Designing a minibinder against a Streptomyces PqqD family protein

The target is a PqqD family protein from Streptomyces.

Target sequence: MERVEAELFTDGGNDAVVRLPGRKFPGVLMQGDSLHILRSDLAEVVEACARGDLAEARDSAGLLLVGLDALLTRYEDALQQHEIPRPN

Starting binder sequence: NLEYKNIKPNENVTLEDLDKYFKKLKEKGIELSKSEQEQVKRHFLIQKKAGSPQELGYVKAVDGSIYEVALIDDELVLQNVKTGEIVSVKL

Computed backbone of the complex, before any changes:
Amino acid sequence: MERVEAELFTDGGNDAVVRLPGRKFPGVLMQGDSLHILRSDLAEVVEACARGDLAEARDSAGLLLVGLDALLTRYEDALQQHEIPRPN
Amino acid sequence: NLEYKNIKPNENVTLEDLDKYFKKLKEKGIELSKSEQEQVKRHFLIQKKAGSPQELGYVKAVDGSIYEVALIDDELVLQNVKTGEIVSVKL
Repeated sequence: MERVEAELFTDGGNDAVVRLPGRKFPGVLMQGDSLHILRSDLAEVVEACARGDLAEARDSAGLLLVGLDALLTRYEDALQQHEIPRPN
Repeated sequence: NLEYKNIKPNENVTLEDLDKYFKKLKEKGIELSKSEQEQVKRHFLIQKKAGSPQELGYVKAVDGSIYEVALIDDELVLQNVKTGEIVSVKL
């Protein structure tokens, strides 16, 4: 285990925007339960595809995409608010 | 987007309480299909095992509206992702 200091750019939600020591750009710190939910939601898409239920697969994937877009927006807003250049 | 300022969910909220919240949402005109209700429950269970059942994901209501769902203290809070309108229910 190593203890490090990091820069926190967001409040204390389940996902945070953090710059680790020595990194040029921040990353997203995702809680383990958030990662589990992401996997579970993707698994539902895969299962709907396996059943041939394209309407359910599309709806499930669409909701997953809404969540990911919201996370990306929060990341980009944090960079802009703190005048950090975007990594792309 | 719903903002979470480290407001802890009420630890007494149970999985069974979610059915009561969904009933109150329906009374306010927001109906979730059984599939969407089960999705919220799955998210709740995963997070409760981790000790923080607050961010419950996104759902598509029967009318097609998409909401961000959160449990903030003892209120189930939904925000329409398109309009930003917030609806909450309390048991």

All structures and outcomes described here are predicted by computation, and none has been checked by experiment.

1. The first candidate makes the change Q39R in the binder's second helix, where Q39 only grazes target E44 and L63. It ranks far higher than the starting design and becomes the current lead. R39 forms salt bridges with target E44 and E56, so the likely gain comes from placing a long, positively charged side chain within reach of both carboxylates.

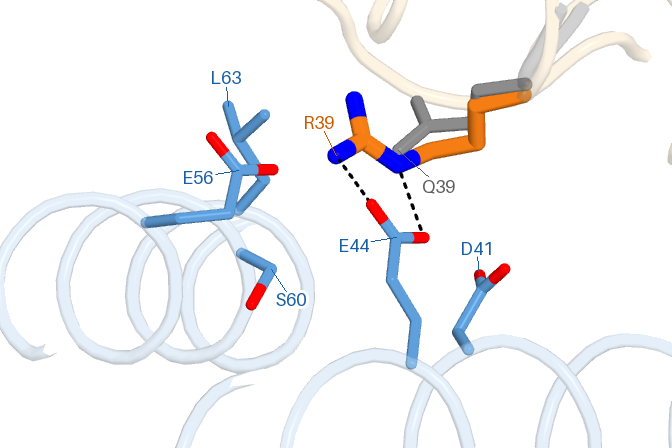
Q39R near target E44, E56 and L63, with the old side chain in gray, the new one in orange and target residues in blue. Only one of the repeated predictions is pictured each time, with dashes for its possible hydrogen bonds; a bond that most other predictions lack is treated as absent in the text.

2. S35F changes a serine on the same helix that lightly brushes target E56. The ranking hardly moves, and S35 stays. The phenylalanine rests against target E44 and E56, but a nonpolar ring probably has little to offer these charged residues.

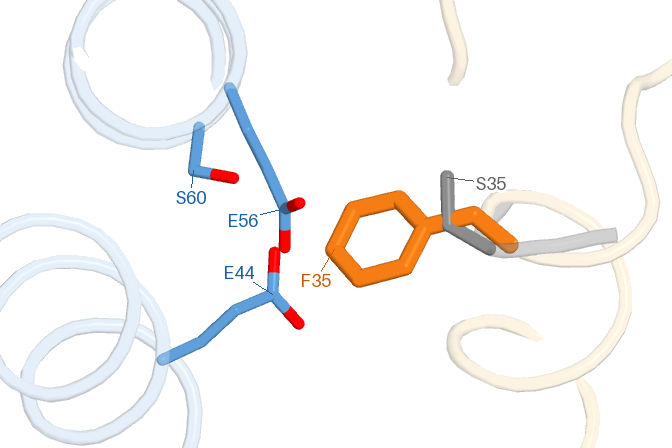
S35F beside target E44, E56 and S60.

3. Y4R+V81I alters two binder loops: Y4 lies against target G13, while V81 has no consistent partner on the target. This candidate ranks higher, and both changes enter the current lead. R4 lies along target G12, G13 and R74, despite sharing R74's charge. I81 reaches target V66, and binder P53 gains contact with target N14, although binder K5 loses its salt bridge to target D11. Broader packing may explain the gain, but neither change can be credited alone.

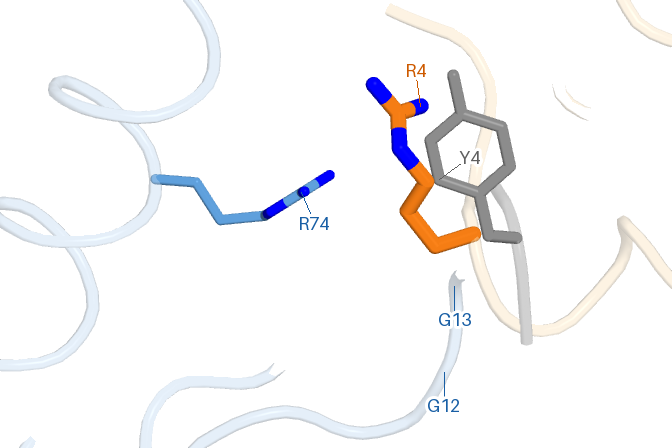
Y4R beside target G12, G13 and R74.

4. R42S shortens a second-helix arginine that hydrogen-bonds to target S40 and forms salt bridges with target D41 and E44. It ranks lower than the current lead. The serine retains only a faint contact with target S40, which suggests that this acidic stretch favors arginine's charge and reach.

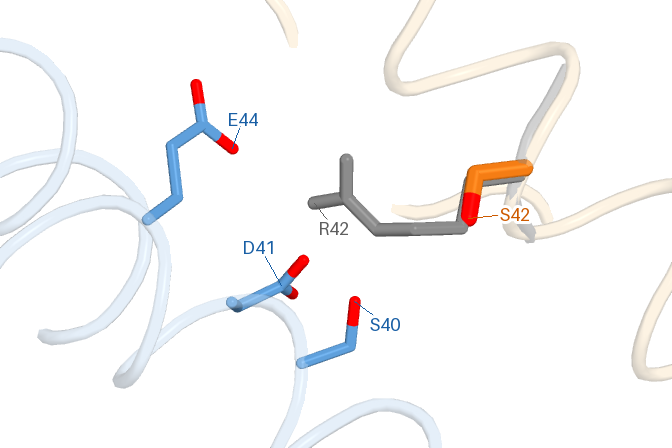
R42S facing target S40, D41 and E44.

5. R4G+K5T changes the binder's N-terminal loop, where R4 meets target G12, G13 and R74, and K5 skims target D11 and G12. The pair ranks lower and is dropped. Neither new residue holds on to the target, and binder P53 loses its packing against target N14. A new salt bridge from binder E3 to target R74 apparently does not make up the difference.

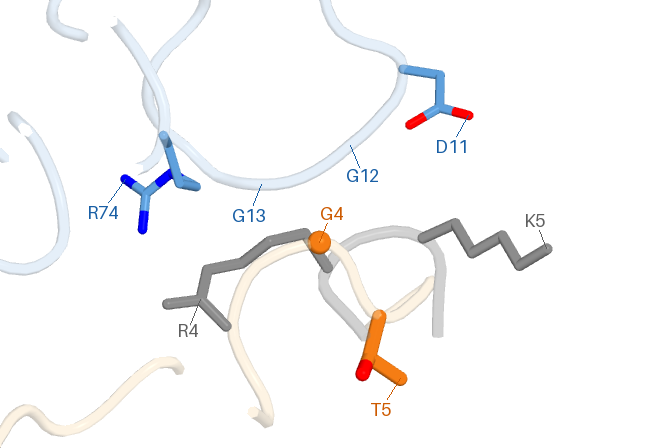
R4G+K5T near target D11, G12, G13 and R74.

6. In S35F+R42H, the binder changes both the serine at the edge of target E56 and the arginine engaging target S40, D41 and E44. The result ranks far lower. F35 again meets target E44 and E56, while H42 keeps the hydrogen bond to S40 but neither salt bridge. Binder R4 and P53 also lose some packing. Since S35F alone was neutral in an earlier lead, suspicion falls on histidine, which is shorter than arginine and mostly uncharged.

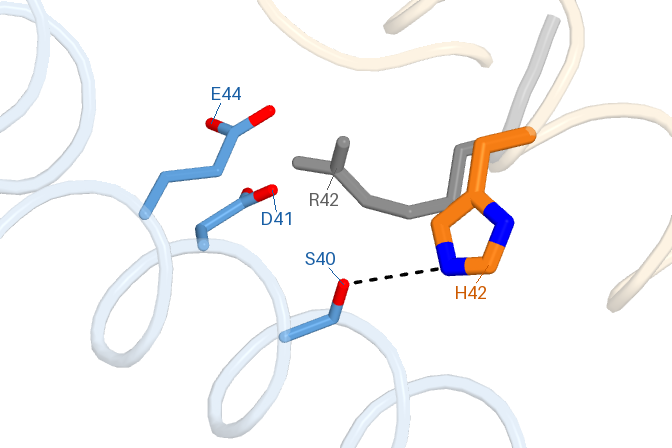
R42H facing target S40, D41 and E44.

7. R42L+H43T replaces that same arginine along with its neighbor H43, which sits against target I37 and hydrogen-bonds to target D41. This candidate ranks far lower than the current lead. L42 scarcely reaches target S40, and T43 keeps only the I37 contact. Stripping polar partners from the target's D41 and E44 is a plausible cause, though the share due to each change is unknown.

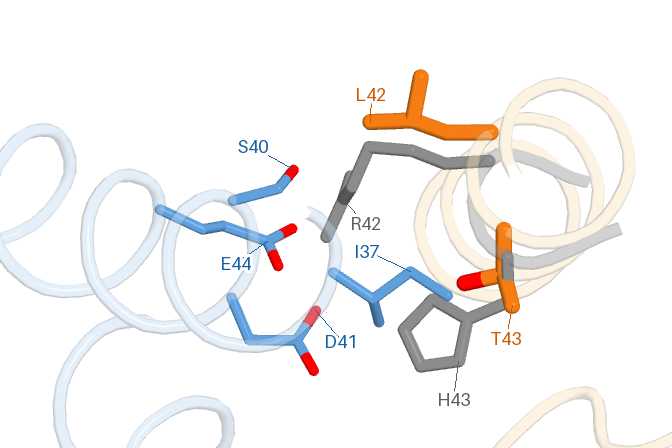
R42L+H43T opposite target I37, S40, D41 and E44.

8. R4S changes only the loop arginine lying along target G12, G13 and R74. It ranks lower, so R4 is kept. The serine makes no lasting contact, and binder P53 again loses its packing on target N14, while binder E3 pairs with target R74. With K5 unchanged this time, R4 itself appears to matter, probably through the surface its long side chain covers.

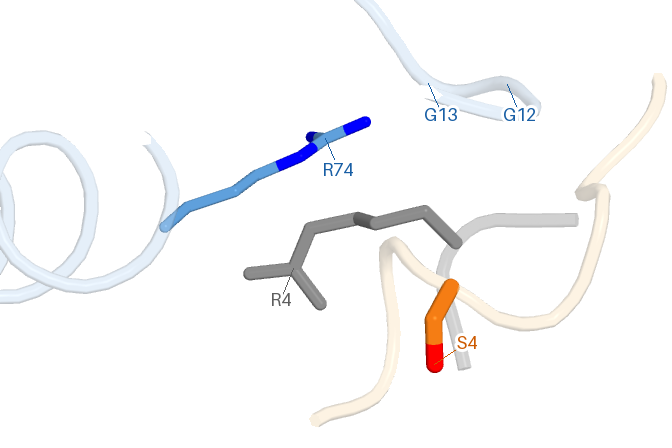
R4S beside target G12, G13 and R74.

9. Q47R replaces a second-helix glutamine that, in the current lead, rests against target I37. The candidate ranks higher and takes over as the current lead. R47 keeps the I37 contact and extends across target N14, D33 and S34, forming a salt bridge with D33 and a hydrogen bond with S34. Arginine seems to suit this mixed patch because its hydrocarbon stem can pack while its charged tip finds polar partners.

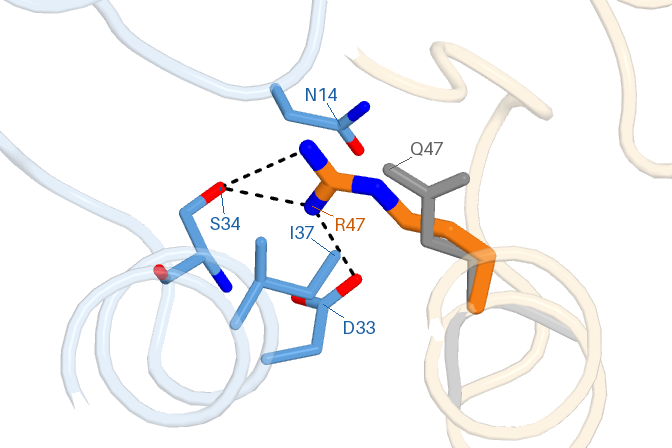
Q47R among target N14, D33, S34 and I37.

10. R47M puts methionine in place of the arginine now spanning target N14, D33, S34 and I37. The ranking is far lower. M47 still touches D33 and I37, but the salt bridge and hydrogen bond are gone, as is binder E55's hydrogen bond to the backbone of target N14. A long, flexible side chain is apparently not enough without the polar tip.

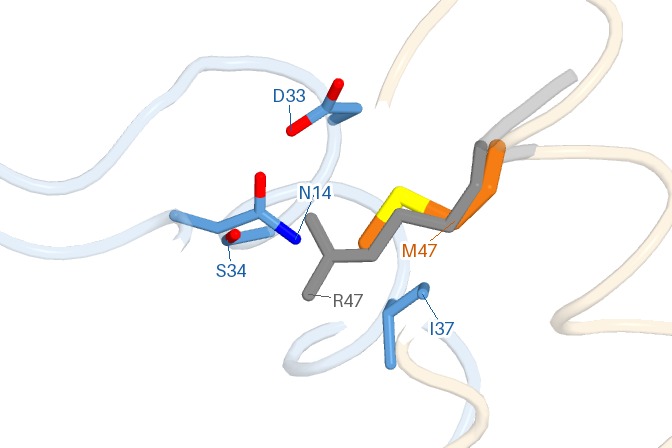
R47M among target N14, D33, S34 and I37.

11. S52Y changes a binder loop serine that hydrogen-bonds to target D33. This one ranks lower, and S52 remains. The tyrosine finds no stable partner, and binder R47 and P53 each lose an interaction with target N14. Both side chains carry a hydroxyl, but tyrosine's probably sits too far from the backbone to serve the same role.

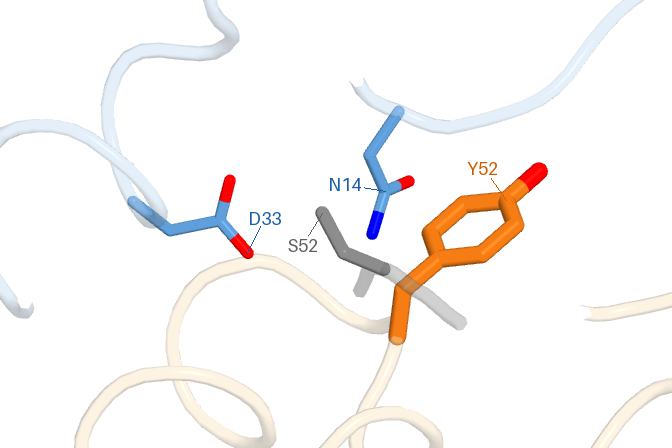
S52Y near target N14 and D33.

12. With R39S, serine takes the place of the arginine bridging target E44 and E56. The candidate ranks lower. S39 does not engage the target, and binder R42 loses its packing against target S40. This supports the idea that charge pairing is what position 39 contributes.

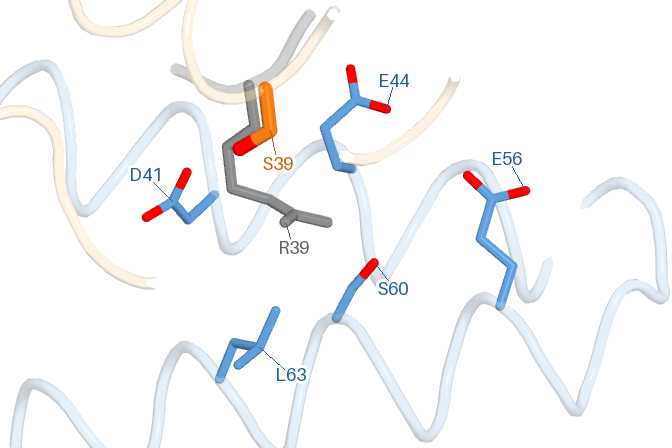
R39S near target D41, E44 and E56.

13. R47E reverses the charge of the binder residue that pairs with target D33 and also contacts N14, S34 and I37. It ranks far lower than the current lead. The glutamate still meets I37 but sets a negative charge beside D33, and binder E55 loses its hydrogen bond to the target's N14 backbone. Repulsion has probably replaced attraction.

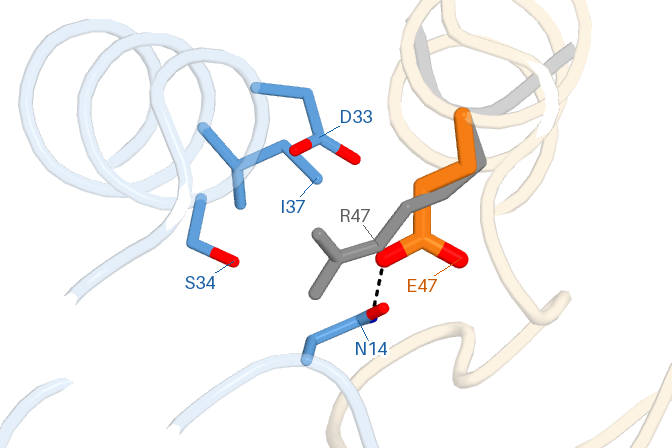
R47E among target N14, D33, S34 and I37.

14. H43N+Y58L changes the histidine contacting target I37 and D41, plus a first-strand tyrosine lying over target V66 and G67. Together they rank lower. N43 keeps I37 but lacks the hydrogen bond to D41, and L58 shifts to target L63 and V66. Binder R42, E55 and I81 also lose interactions, so the cost could arise from either change or both.

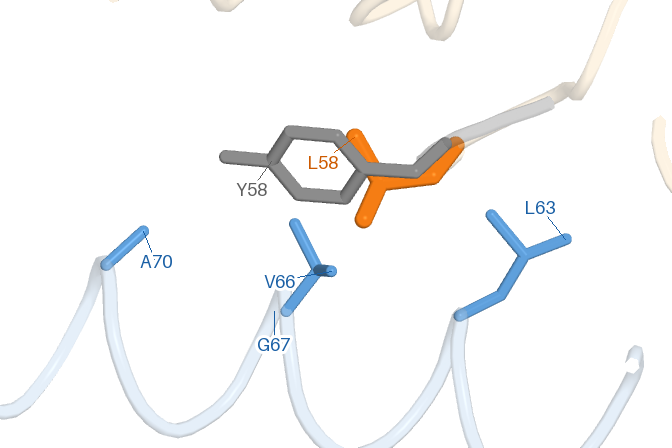
Y58L against target L63, V66, G67 and A70.

15. I46T exchanges a second-helix isoleucine nestled against target D33, H36 and I37. The candidate ranks about level with the current lead, which keeps I46. Threonine, similarly branched, touches the same residues. Binder R42 loses its links to target S40 and D41 at no evident cost, hinting that its remaining salt bridge to E44 may matter more.

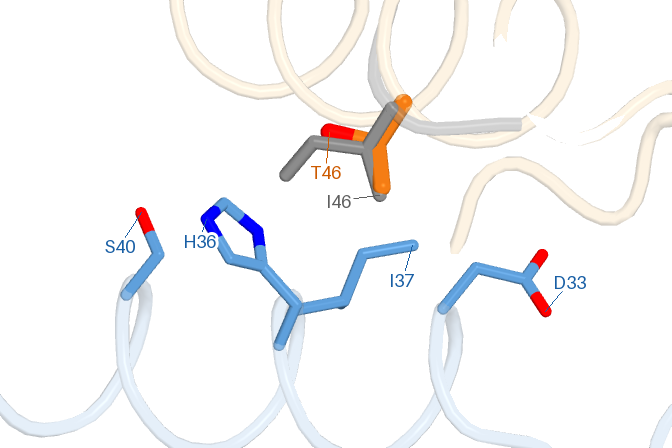
I46T against target D33, H36, I37 and S40.

16. R39Y brings an aromatic ring to the position paired with target E44 and E56. It ranks far lower. Y39 makes only glancing contact with target D41 and E44, and binder R42 no longer packs against target S40. The missing salt bridges probably drive the fall, although the contacts do not explain why tyrosine fares worse than serine.

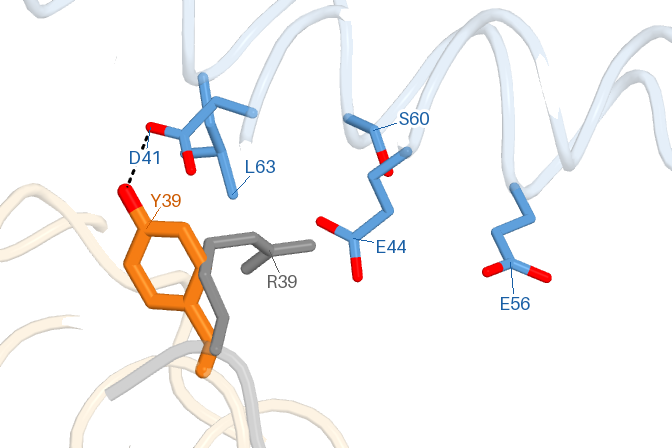
R39Y near target D41, E44 and E56.

17. I66T alters a residue on the binder's second strand that leans on target L63. The ranking is essentially unchanged, and I66 stays. T66 only just reaches L63, while binder E55 picks up contact with target G13. Close hydrophobic packing at position 66 seems to contribute little.

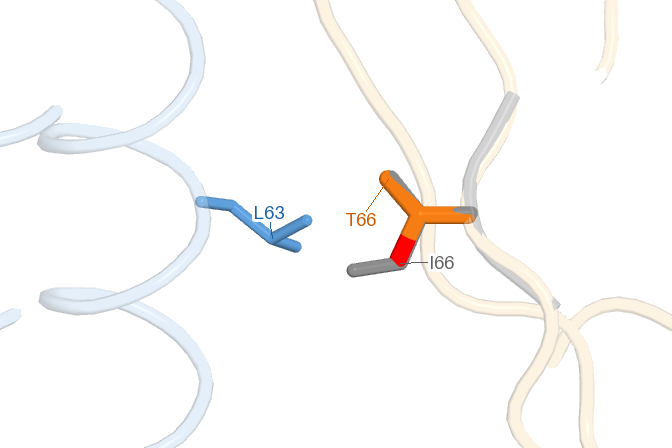
I66T beside target L63.

18. R47L substitutes leucine for the arginine contacting target N14, D33, S34 and I37. The result ranks lower. L47 retains only I37, again pointing to the value of arginine's polar interactions. Why leucine costs less than methionine is not clear from the contacts.

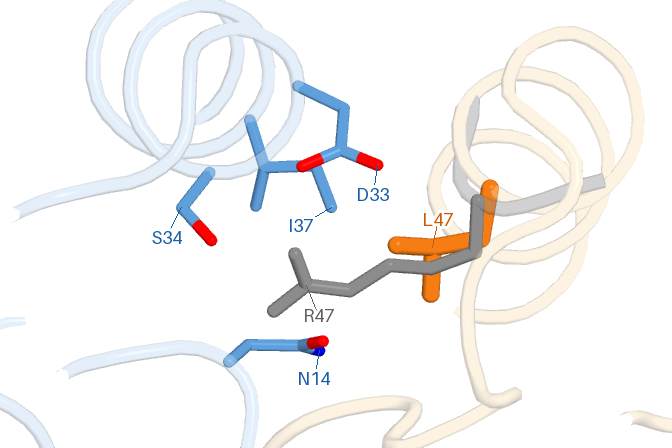
R47L among target N14, D33, S34 and I37.

19. E36K+R47E reverses two charges on the binder's second helix, where E36 brushes target L63 and R47 pairs with target D33. This candidate ranks far lower, and neither change is kept. K36 forms salt bridges with target E56 and D59 and packs against L63, while target D41 trades binder R42 for R39 as its partner. E47 again sits beside the like charge of D33. Because R47E alone is also very costly, it may mask any benefit from K36.

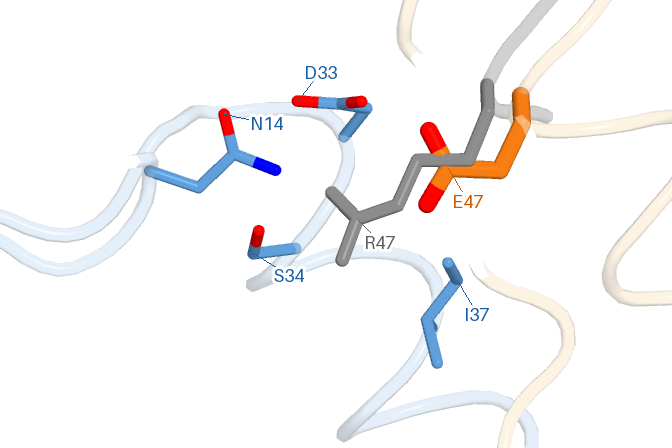
R47E, from E36K+R47E, among target N14, D33, S34 and I37.

The best design overall is candidate 9, which carries Y4R+Q39R+Q47R+V81I. It ranks far higher than the starting design, and its interface is predicted with confidence.

Final binder sequence: NLERKNIKPNENVTLEDLDKYFKKLKEKGIELSKSEQERVKRHFLIRKKAGSPQELGYVKAVDGSIYEVALIDDELVLQNIKTGEIVSVKL

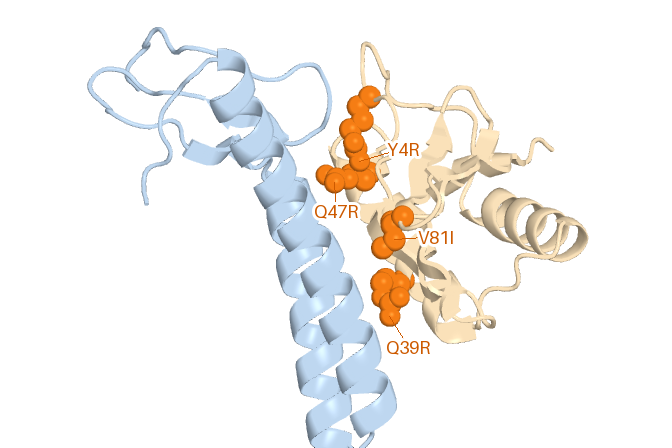
The final complex, with the target in pale blue, the binder in pale orange and the side chains of Y4R+Q39R+Q47R+V81I as orange spheres.

The predictions favor a binder whose second helix presents long, positive side chains to the target's acidic helices: R39 to target E44 and E56, R42 to target D41 and E44, and R47 to target D33, with further contact at S34 and I37. In the binder's loops, they favor a small hydrogen-bonding serine at position 52 beside target D33, and a long arginine at position 4 beside target G13.

Binder H43, which hydrogen-bonds to target D41, and Y58 and I81, which cover target V66, look worth keeping, though each was changed only alongside another position. Binder positions 46 and 66 tolerate threonine, and an aromatic ring at 35 adds contact without improving the rank.

The predictions argue against short or uncharged replacements for the arginines at binder positions 39, 42 and 47, a very small residue at 4, a bulky ring at 52, and a negative charge at 47 facing target D33.